User: My target is the transcriptional repressor NrdR from Lachnoclostridium phytofermentans: MKCPFCGKENTRVIDSRPADDCSSIRRRRQCDECSKRFTTYEKVETIPLVVIKKDNNREPYDRSKIEAGVFRSCHKRPISVDQINALVDEVENTIFNLEEKEVPSNKIGEIVMDKLKSLDAVAYVRFASVYREFKDVNTFMNELKKILDHEHV

The starting minibinder is: SKELERLFNMFMEARKKMAELGLEGAGIFEIMDKAKVDPEAAKYYKLIAKIADAIMAEVERLRQ

Folding the sequences together gives this model.
């Protein structure tokens, strides 16, 4: 890596540790030519993703909205924070692996519901109750019956 | 069950109020944004969540 002080390419890492929530790696570097030290951050390249809302307005993708919805849905369930974080990581990876610059908001909701259904049926119903359109009582009751039948142990 | 039907009727009424706020068929991003700036949307968002929790508690009771 090029030294920002003298422009020579002989720099070495002298310390590495996770920065913040492990979203990047903080590295201390020292130039072998001028002995000056500097800090660099290694981050995963971010692809700009736009969410298309129902009204055709657009907003940047925001992981924290998914996290909030999932955490609420998992309240008082036997689901660890690590399991929730892993689920949100899987949702995010699924969205980005579509390799589309724009994704409909309801598509994101369906991906979340699909992952939640495999994790915990109660959490799935809590999430779906807010973010899925149910047209009548019978449609909702049939979905509940399907979930309850799959949870028999 | 009569209790489950009562809870679902309350649920549908609360979702109707959300639709009157322009959130019919809205996804997680739209609802979250609206709830941040509109106290009525935040009120019904929280109410729907509480009713859904009551529905699931009643479902669990009926399974036993």
């Amino acid at each position: 890596m090029k030294c920002p002080f003298c422009g020579k390419e002989n720099t070495r890492v002298i310390d590495s540790r996770p920065a913040d929530d492990c979203s990047s790696i903080r590295r201390r570097r020292q130039c072998d030519e001028c002995s000056k030290r500097f800090t660099t951050y290694e981050k995963v390249e971010t692809i700009p993703l736009v969410v298309i809302k129902k009204d055709n307005n657009r907003e940047p993708y925001d992981r924290s909205k998914i996290e909030a919805g999932v955490f609420r849905s998992c309240h008082k369930r036997p689901i660890s924070v690590d399991q929730i974080n892993a689920l949100v990581d899987e949702v995010e990876n699924t969205i980005f692996n579509l390799e589309e610059k724009e994704v409909p908001s309801n598509k994101i909701g369906e991906i979340v519901m699909d992952k939640l259904k495999s994790l915990d049926a109660v959490a799935y119903v809590r999430f779906a109750s807010v973010y899925r359109e149910f047209k009548d009582v019978n449609t909702f009751m049939n979905e509940l019956k399907k979930i309850l039948d799959h949870e028999h142990v | 069950s009569k209790e489950l039907e009562r809870l679902f009727n309350m649920f549908m009424e609360a979702r109707k109020k959300m639709a009157e706020l322009g959130l019919e068929g809205a996804g997680i991003f739209e609802i979250m944004d609206k709830a941040k700036v509109d106290p009525e949307a935040a009120k019904y968002y929280k109410l729907i969540a509480k009713i859904a929790d009551a529905i699931m508690a009643e479902v669990e009771r009926l399974r036993q």

How does it sit?

Expert: All structures and binding effects here are computed predictions, not experimental measurements. The binder uses three helices. The first lays Phe8 against target Val137 and Phe140. The second sets Ile28 against target Phe127 and Tyr131, and Phe29 among target Val51, Tyr61 and Ile108. The third runs along target Val122, Val125 and Leu148, with binder Asp53 forming a salt bridge to target Arg126.

User: The first mutant changes Asp33 to Ile and Glu60 to Val. Asp33 pairs with target Lys65, close to target Glu59; Glu60 has no steady partner. Claim: mutant and start bind about equally. True or false?

Expert: False; the mutant is predicted to bind worse. No reliable pose emerges. Losing the salt bridge may matter, but the two effects cannot be separated.

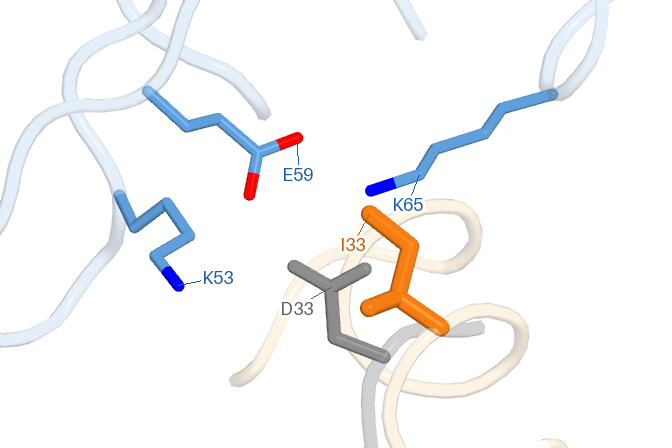
Asp33 to Ile, overlaid on the earlier pose near target Glu59 and Lys65, with the old side chain gray, the new orange and target residues blue. In every panel, a dashed line is a polar contact in that particular model; the text counts only contacts that most of the models share.

User: Phe29 sits against target Val51 and Tyr61, while Glu30 hydrogen-bonds to target Lys54 and Ser105. After Phe29 to Tyr and Glu30 to Trp, is binding more or less avid?

Expert: Apparently neither; predicted binding looks unchanged. Tyr29 hydrogen-bonds to the backbone of target Asp62, and Trp30 to target Glu59, perhaps offsetting the lost bonds and packing.

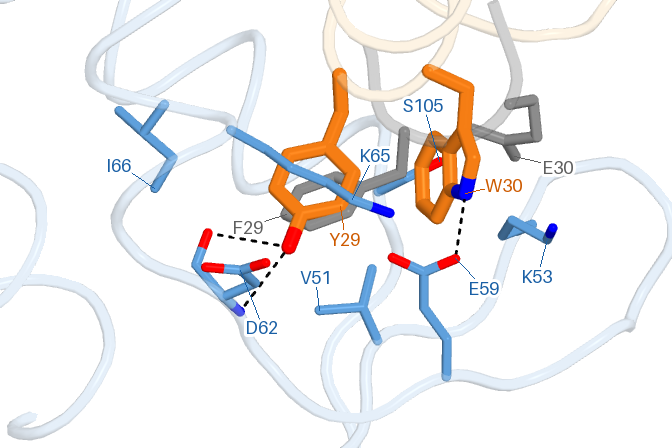
Phe29 to Tyr and Glu30 to Trp, with target Val51, Glu59 and Asp62.

User: Arg15 hydrogen-bonds to the target backbone at Ser129, Val130 and Arg132. Does Arg15 to Leu, with Glu30 to Lys, strengthen, weaken or preserve binding?

Expert: Weakens, by this prediction, and the placement is uncertain. Leucine cannot make arginine's bonds, and Lys30 might be repelled by target Lys53 and Lys54.

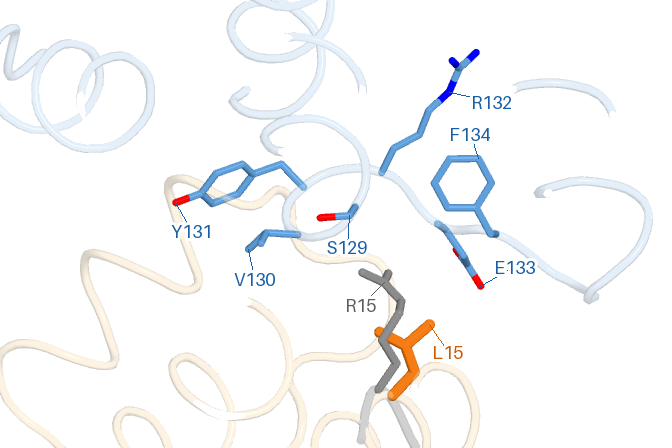
Arg15 to Leu, overlaid on the earlier pose beside target Ser129 through Phe134.

User: Leu4 rests on target Met141, and Gly25 grazes target Lys54 and Glu133. Where does Leu4 to Lys with Gly25 to Glu land relative to the running best?

Expert: Below it, as modelled, with no dependable pose. Charge may suit the methionine contact poorly, or the loop may need glycine's flexibility.

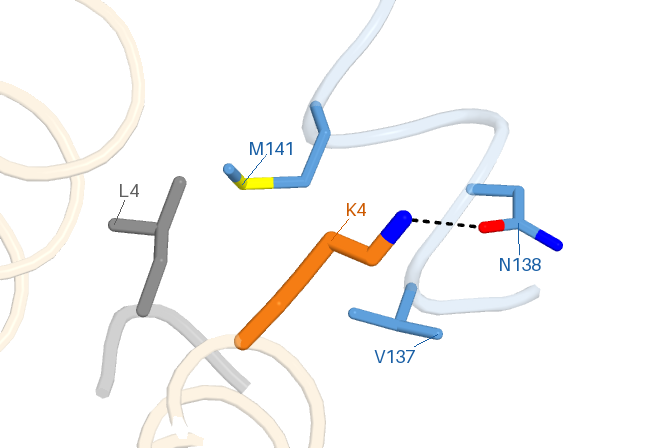
Leu4 to Lys, with target Val137 and Met141.

User: Neither Ala49 nor Glu60 steadily touches the target. Is Ala49 to His with Glu60 to Tyr deleterious?

Expert: No; it is predicted to be highly advantageous and becomes the running best. His49 reaches target Arg72, Arg126 and Val130, while Tyr60 touches and hydrogen-bonds to target Glu151. Both rings plausibly fill unused space, though neither can take sole credit.

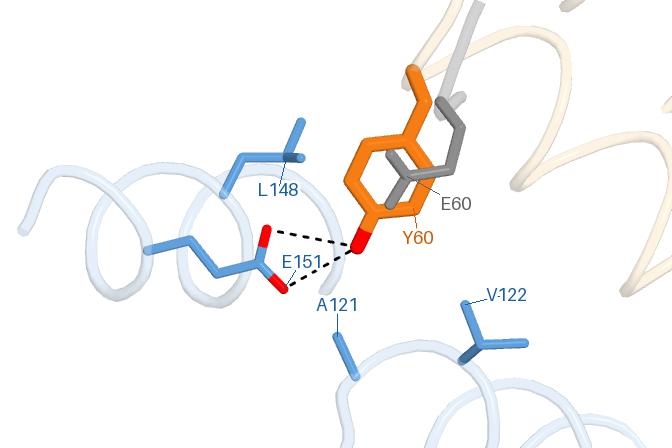
Glu60 to Tyr, with target Leu148 and Glu151.

User: Met56 lies against target Val122 and Val125. Claim: Met56 to Arg binds about as well as the running best. True or false?

Expert: False; predicted binding is far worse, and no clear pose forms. These greasy valines probably offer nothing to compensate for burying a charge.

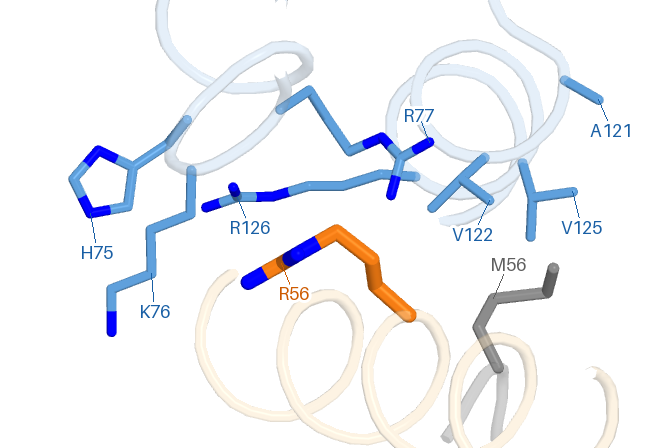
Met56 to Arg, with target Val122, Val125 and Arg126.

User: Take the backbone-binding Arg15 and the loop's Gly25 again. After Arg15 to Tyr and Gly25 to Thr, is binding more or less avid?

Expert: Far less avid, the prediction suggests. Without a trustworthy pose, lost arginine bonds and a strained loop are only possible explanations.

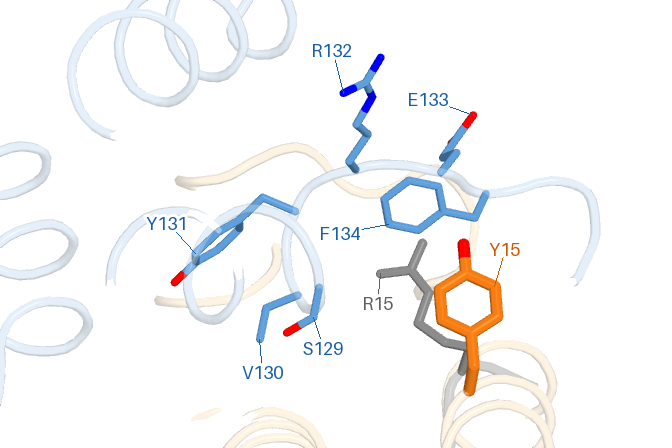
Arg15 to Tyr, with target Ser129 through Phe134.

User: Glu24 bonds through its backbone to target Lys54 and sits near target Glu133. What is your best estimate for Glu24 to Asp?

Expert: It preserves binding, by this estimate. Asp24 keeps both the backbone bond and the like-charged neighbour, which probably explains the tie.

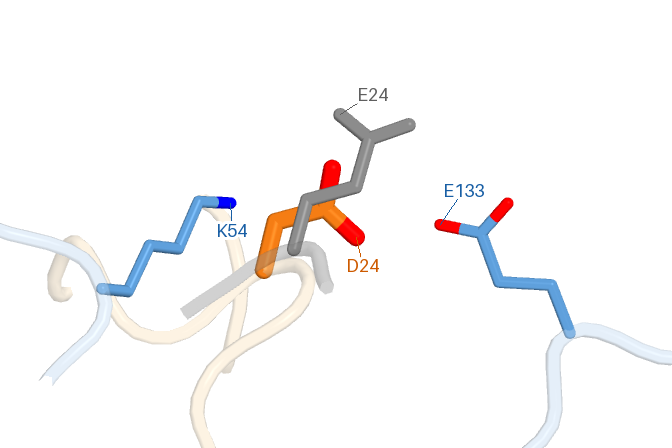
Glu24 to Asp, with target Lys54 and Glu133.

User: Ala35 has no lasting target contact. Where does Ala35 to Ile land?

Expert: Far above the running best in the predictions, so it is carried forward. Ile35 leans on target Arg72, and binder Gly25 gains a backbone bond to target Asn106. The larger side chain likely covers the hydrocarbon stretch of the arginine.

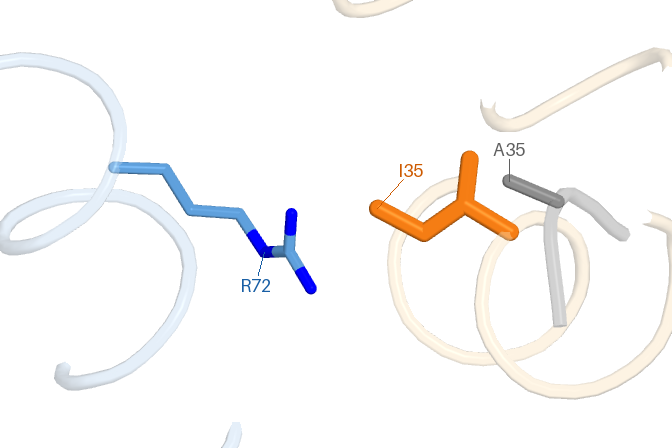
Ala35 to Ile, with target Arg72.

User: Phe11 touches target Ser129 and Phe134, and Gly27's backbone bonds to target Asn106. Is Phe11 to His with Gly27 to Gln deleterious?

Expert: No, it is computed to be neutral. Gln27 bonds to the backbone of target Tyr131, but His11 loses target Phe134 and nearby backbone bonds disappear. Gains and losses may cancel.

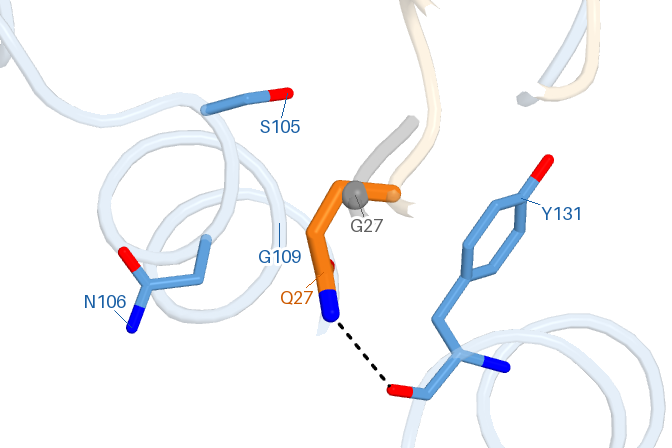
Gly27 to Gln, with target Ser105, Asn106 and Tyr131.

User: Ala42 lacks a steady target partner. Claim: Ala42 to Leu leaves binding about equal. True or false?

Expert: True, as predicted. Leu42 only brushes target Arg72, probably too lightly to matter.

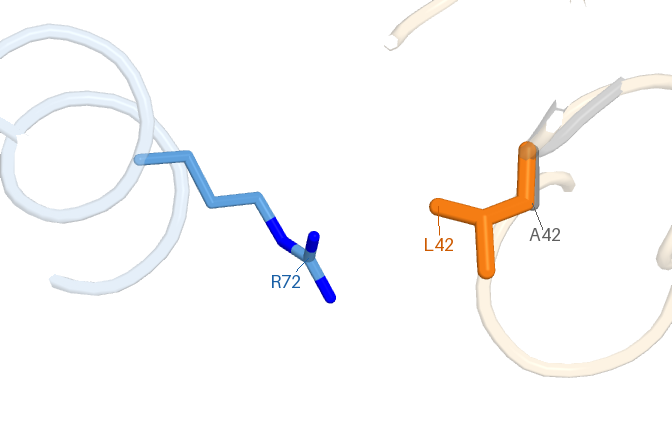
Ala42 to Leu, with target Arg72.

User: Ile28 nestles against target Ile108, Phe127 and Tyr131. After Ile28 to Met, is binding more or less avid?

Expert: Apparently neither, as modelled. Met28 keeps both aromatic partners and trades target Ile108 for Ile66, Gly69 and Val112, suggesting that this pocket accepts either hydrophobic shape.

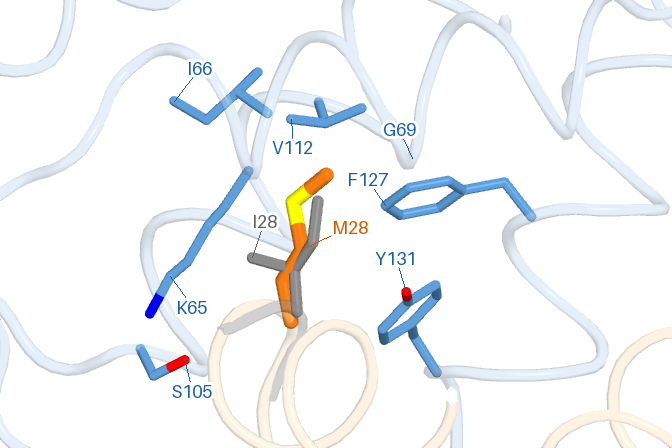
Ile28 to Met, with target Ile66, Val112, Phe127 and Tyr131.

User: Phe29's partners include target Tyr61 and Ile108, and Met32 covers target Ala68, Gly69 and Arg72. Does Phe29 to Tyr with Met32 to Phe strengthen, weaken or preserve binding?

Expert: Preserves it, by this estimate. Tyr29 swaps those two partners for a bond to the backbone of target Asp62, while Phe32 lies on target Lys65 and Ala68. It looks like an even exchange.

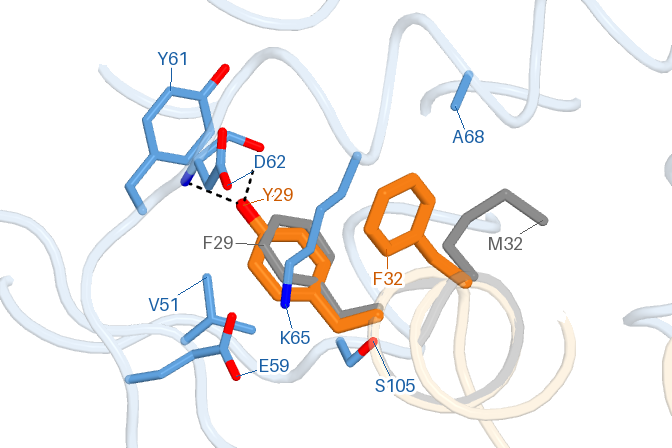
Phe29 to Tyr and Met32 to Phe, with target Asp62, Lys65 and Ala68.

User: Glu30 still bonds to target Lys54 and Ser105, and Met32 still meets target Arg72. Where does Glu30 to Asp with Met32 to Glu land?

Expert: On par, in the prediction. Glu32 forms a salt bridge with target Arg72, perhaps compensating as Asp30 loses target Ser105 and approaches the like charge of target Asp55.

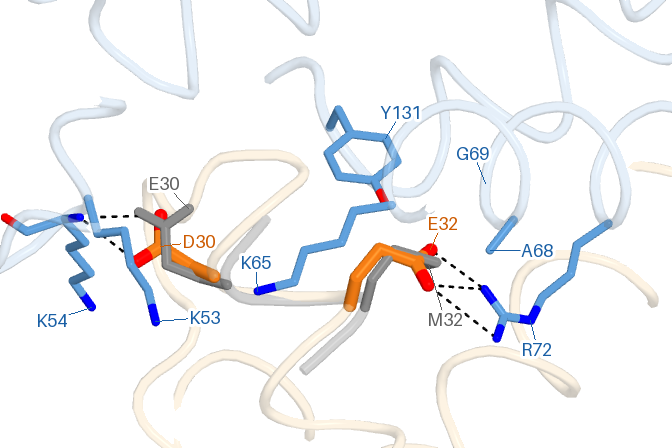
Met32 to Glu and Glu30 to Asp, with target Lys53, Lys54 and Arg72.

User: Phe11 contacts target Ser129 and Phe134, and Ile31 contacts target Val130 and Tyr131. Is Phe11 to Ser with Ile31 to Val deleterious?

Expert: No; it is predicted to be advantageous, and both mutations join the running best. Ser11 hardly reaches target Ser129, and Val31 keeps only target Tyr131. Binder Met56 and Val59 gain target Leu144 and Met141, respectively, but other contacts vanish, so the contacts do not readily explain the gain.

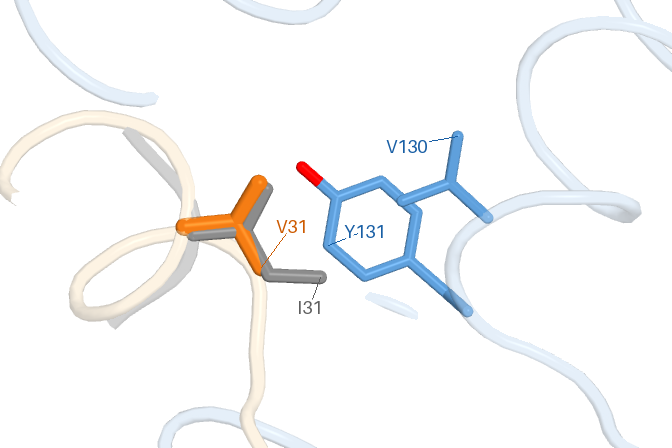
Ile31 to Val, with target Val130 and Tyr131.

User: Tyr45 rests on target Arg72 and Val130, and Val59 on target Met141 and Leu144. Claim: Tyr45 to Trp with Val59 to Ile binds about equally. True or false?

Expert: False; it is predicted to bind worse. Trp45 keeps those partners, but binder Met32 and Ile35 lose target Arg72, and Ile59 loses target Leu144. Extra bulk at either site may disturb the fit.

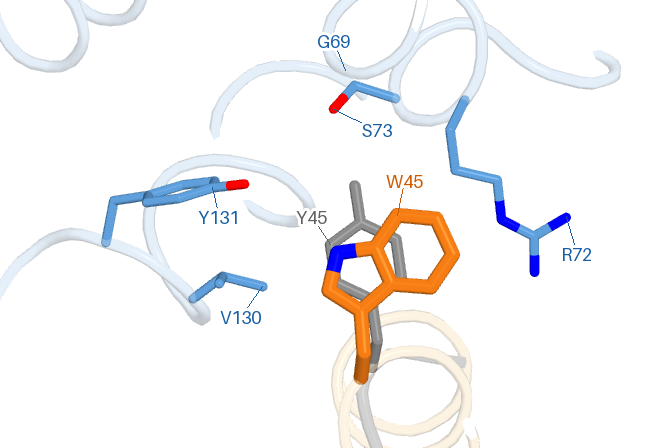
Tyr45 to Trp, with target Arg72 and Val130.

User: Leu4 touches target Met141, and Tyr60 now lies on target Leu148. After Leu4 to Pro and Tyr60 to Trp, is binding more or less avid?

Expert: Neither, it seems from the prediction. Pro4 retains the contact, while Trp60 skims target Leu148 and His152. Proline is probably tolerated because it sits near the start of the helix.

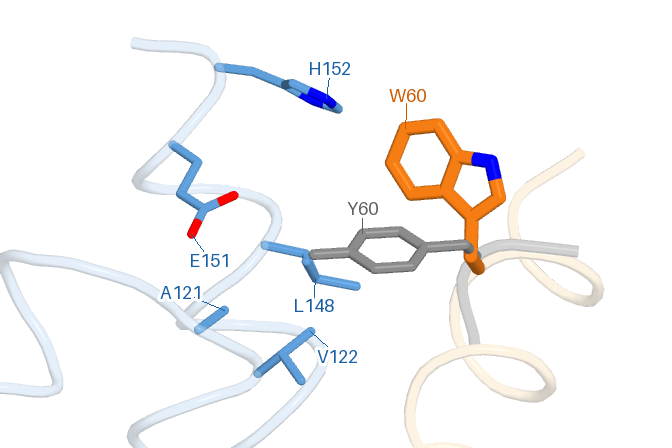
Tyr60 to Trp, with target Leu148 and His152.

User: Ala26 only grazes target Lys54, Asn106 and Tyr131. What is your best estimate for Ala26 to Val?

Expert: Binding is expected to be preserved. Val26 settles against target Lys54, a loop contact that apparently adds little.

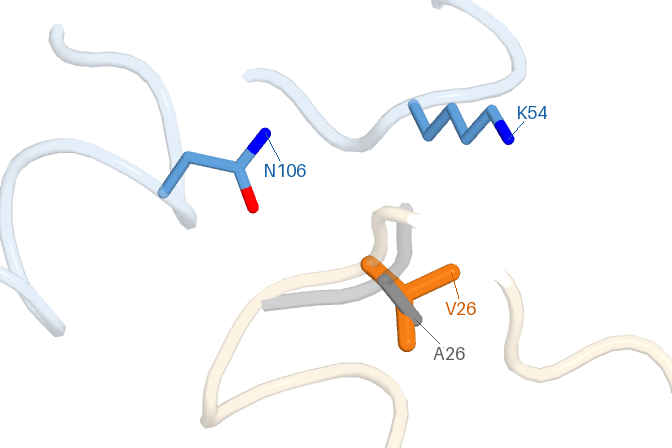
Ala26 to Val, with target Lys54 and Asn106.

User: Gly25's backbone bonds to target Asn106, and Glu30 bonds to target Lys54 and Ser105. Where does Gly25 to Val with Glu30 to Asp land?

Expert: Below the running best, as computed. Binder positions 25 and 27 both lose their bonds to target Asn106, and Asp30 loses target Ser105. Asp30 appeared earlier in a neutral pair, so a valine-distorted loop is the likelier cause, though it is not isolated.

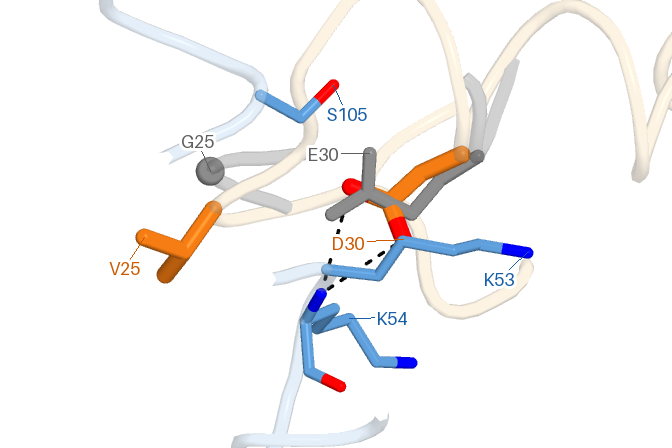
Glu30 to Asp and Gly25 to Val, with target Lys53, Lys54 and Ser105.

User: Which design is best overall?

Expert: The one combining Phe11 to Ser, Ile31 to Val, Ala35 to Ile, Ala49 to His and Glu60 to Tyr. It is predicted to bind far better than the start, with a confidently modelled interface.

Its sequence is: SKELERLFNMSMEARKKMAELGLEGAGIFEVMDKIKVDPEAAKYYKLIHKIADAIMAEVYRLRQ

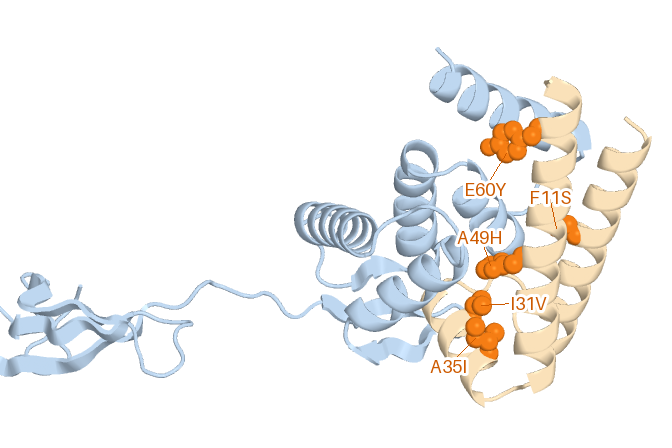
The final complex, with the target pale blue, the binder pale orange and side chains that differ from the start as orange spheres.

User: What does this target want from a binder?

Expert: The predictions favor hydrophobic side chains at binder position 28, against target Phe127 and Tyr131, and at 56, against target Val122 and Val125, with an aromatic ring at 29. They also favor surrounding target Arg72 with binder Met32, Ile35, Tyr45 and His49. Ile35 has the clearest support, since His49 arrives together with Tyr60. The best design also keeps Phe8 on target Phe140, Arg15 bonded to the target backbone, and Asp33 and Asp53 paired with target Lys65 and Arg126.

They argue most directly against arginine at binder position 56. Replacing Arg15, Gly25 or Asp33, putting lysine at 4 or 30, and enlarging Tyr45 and Val59 together also look risky, although those warnings all come from paired mutations.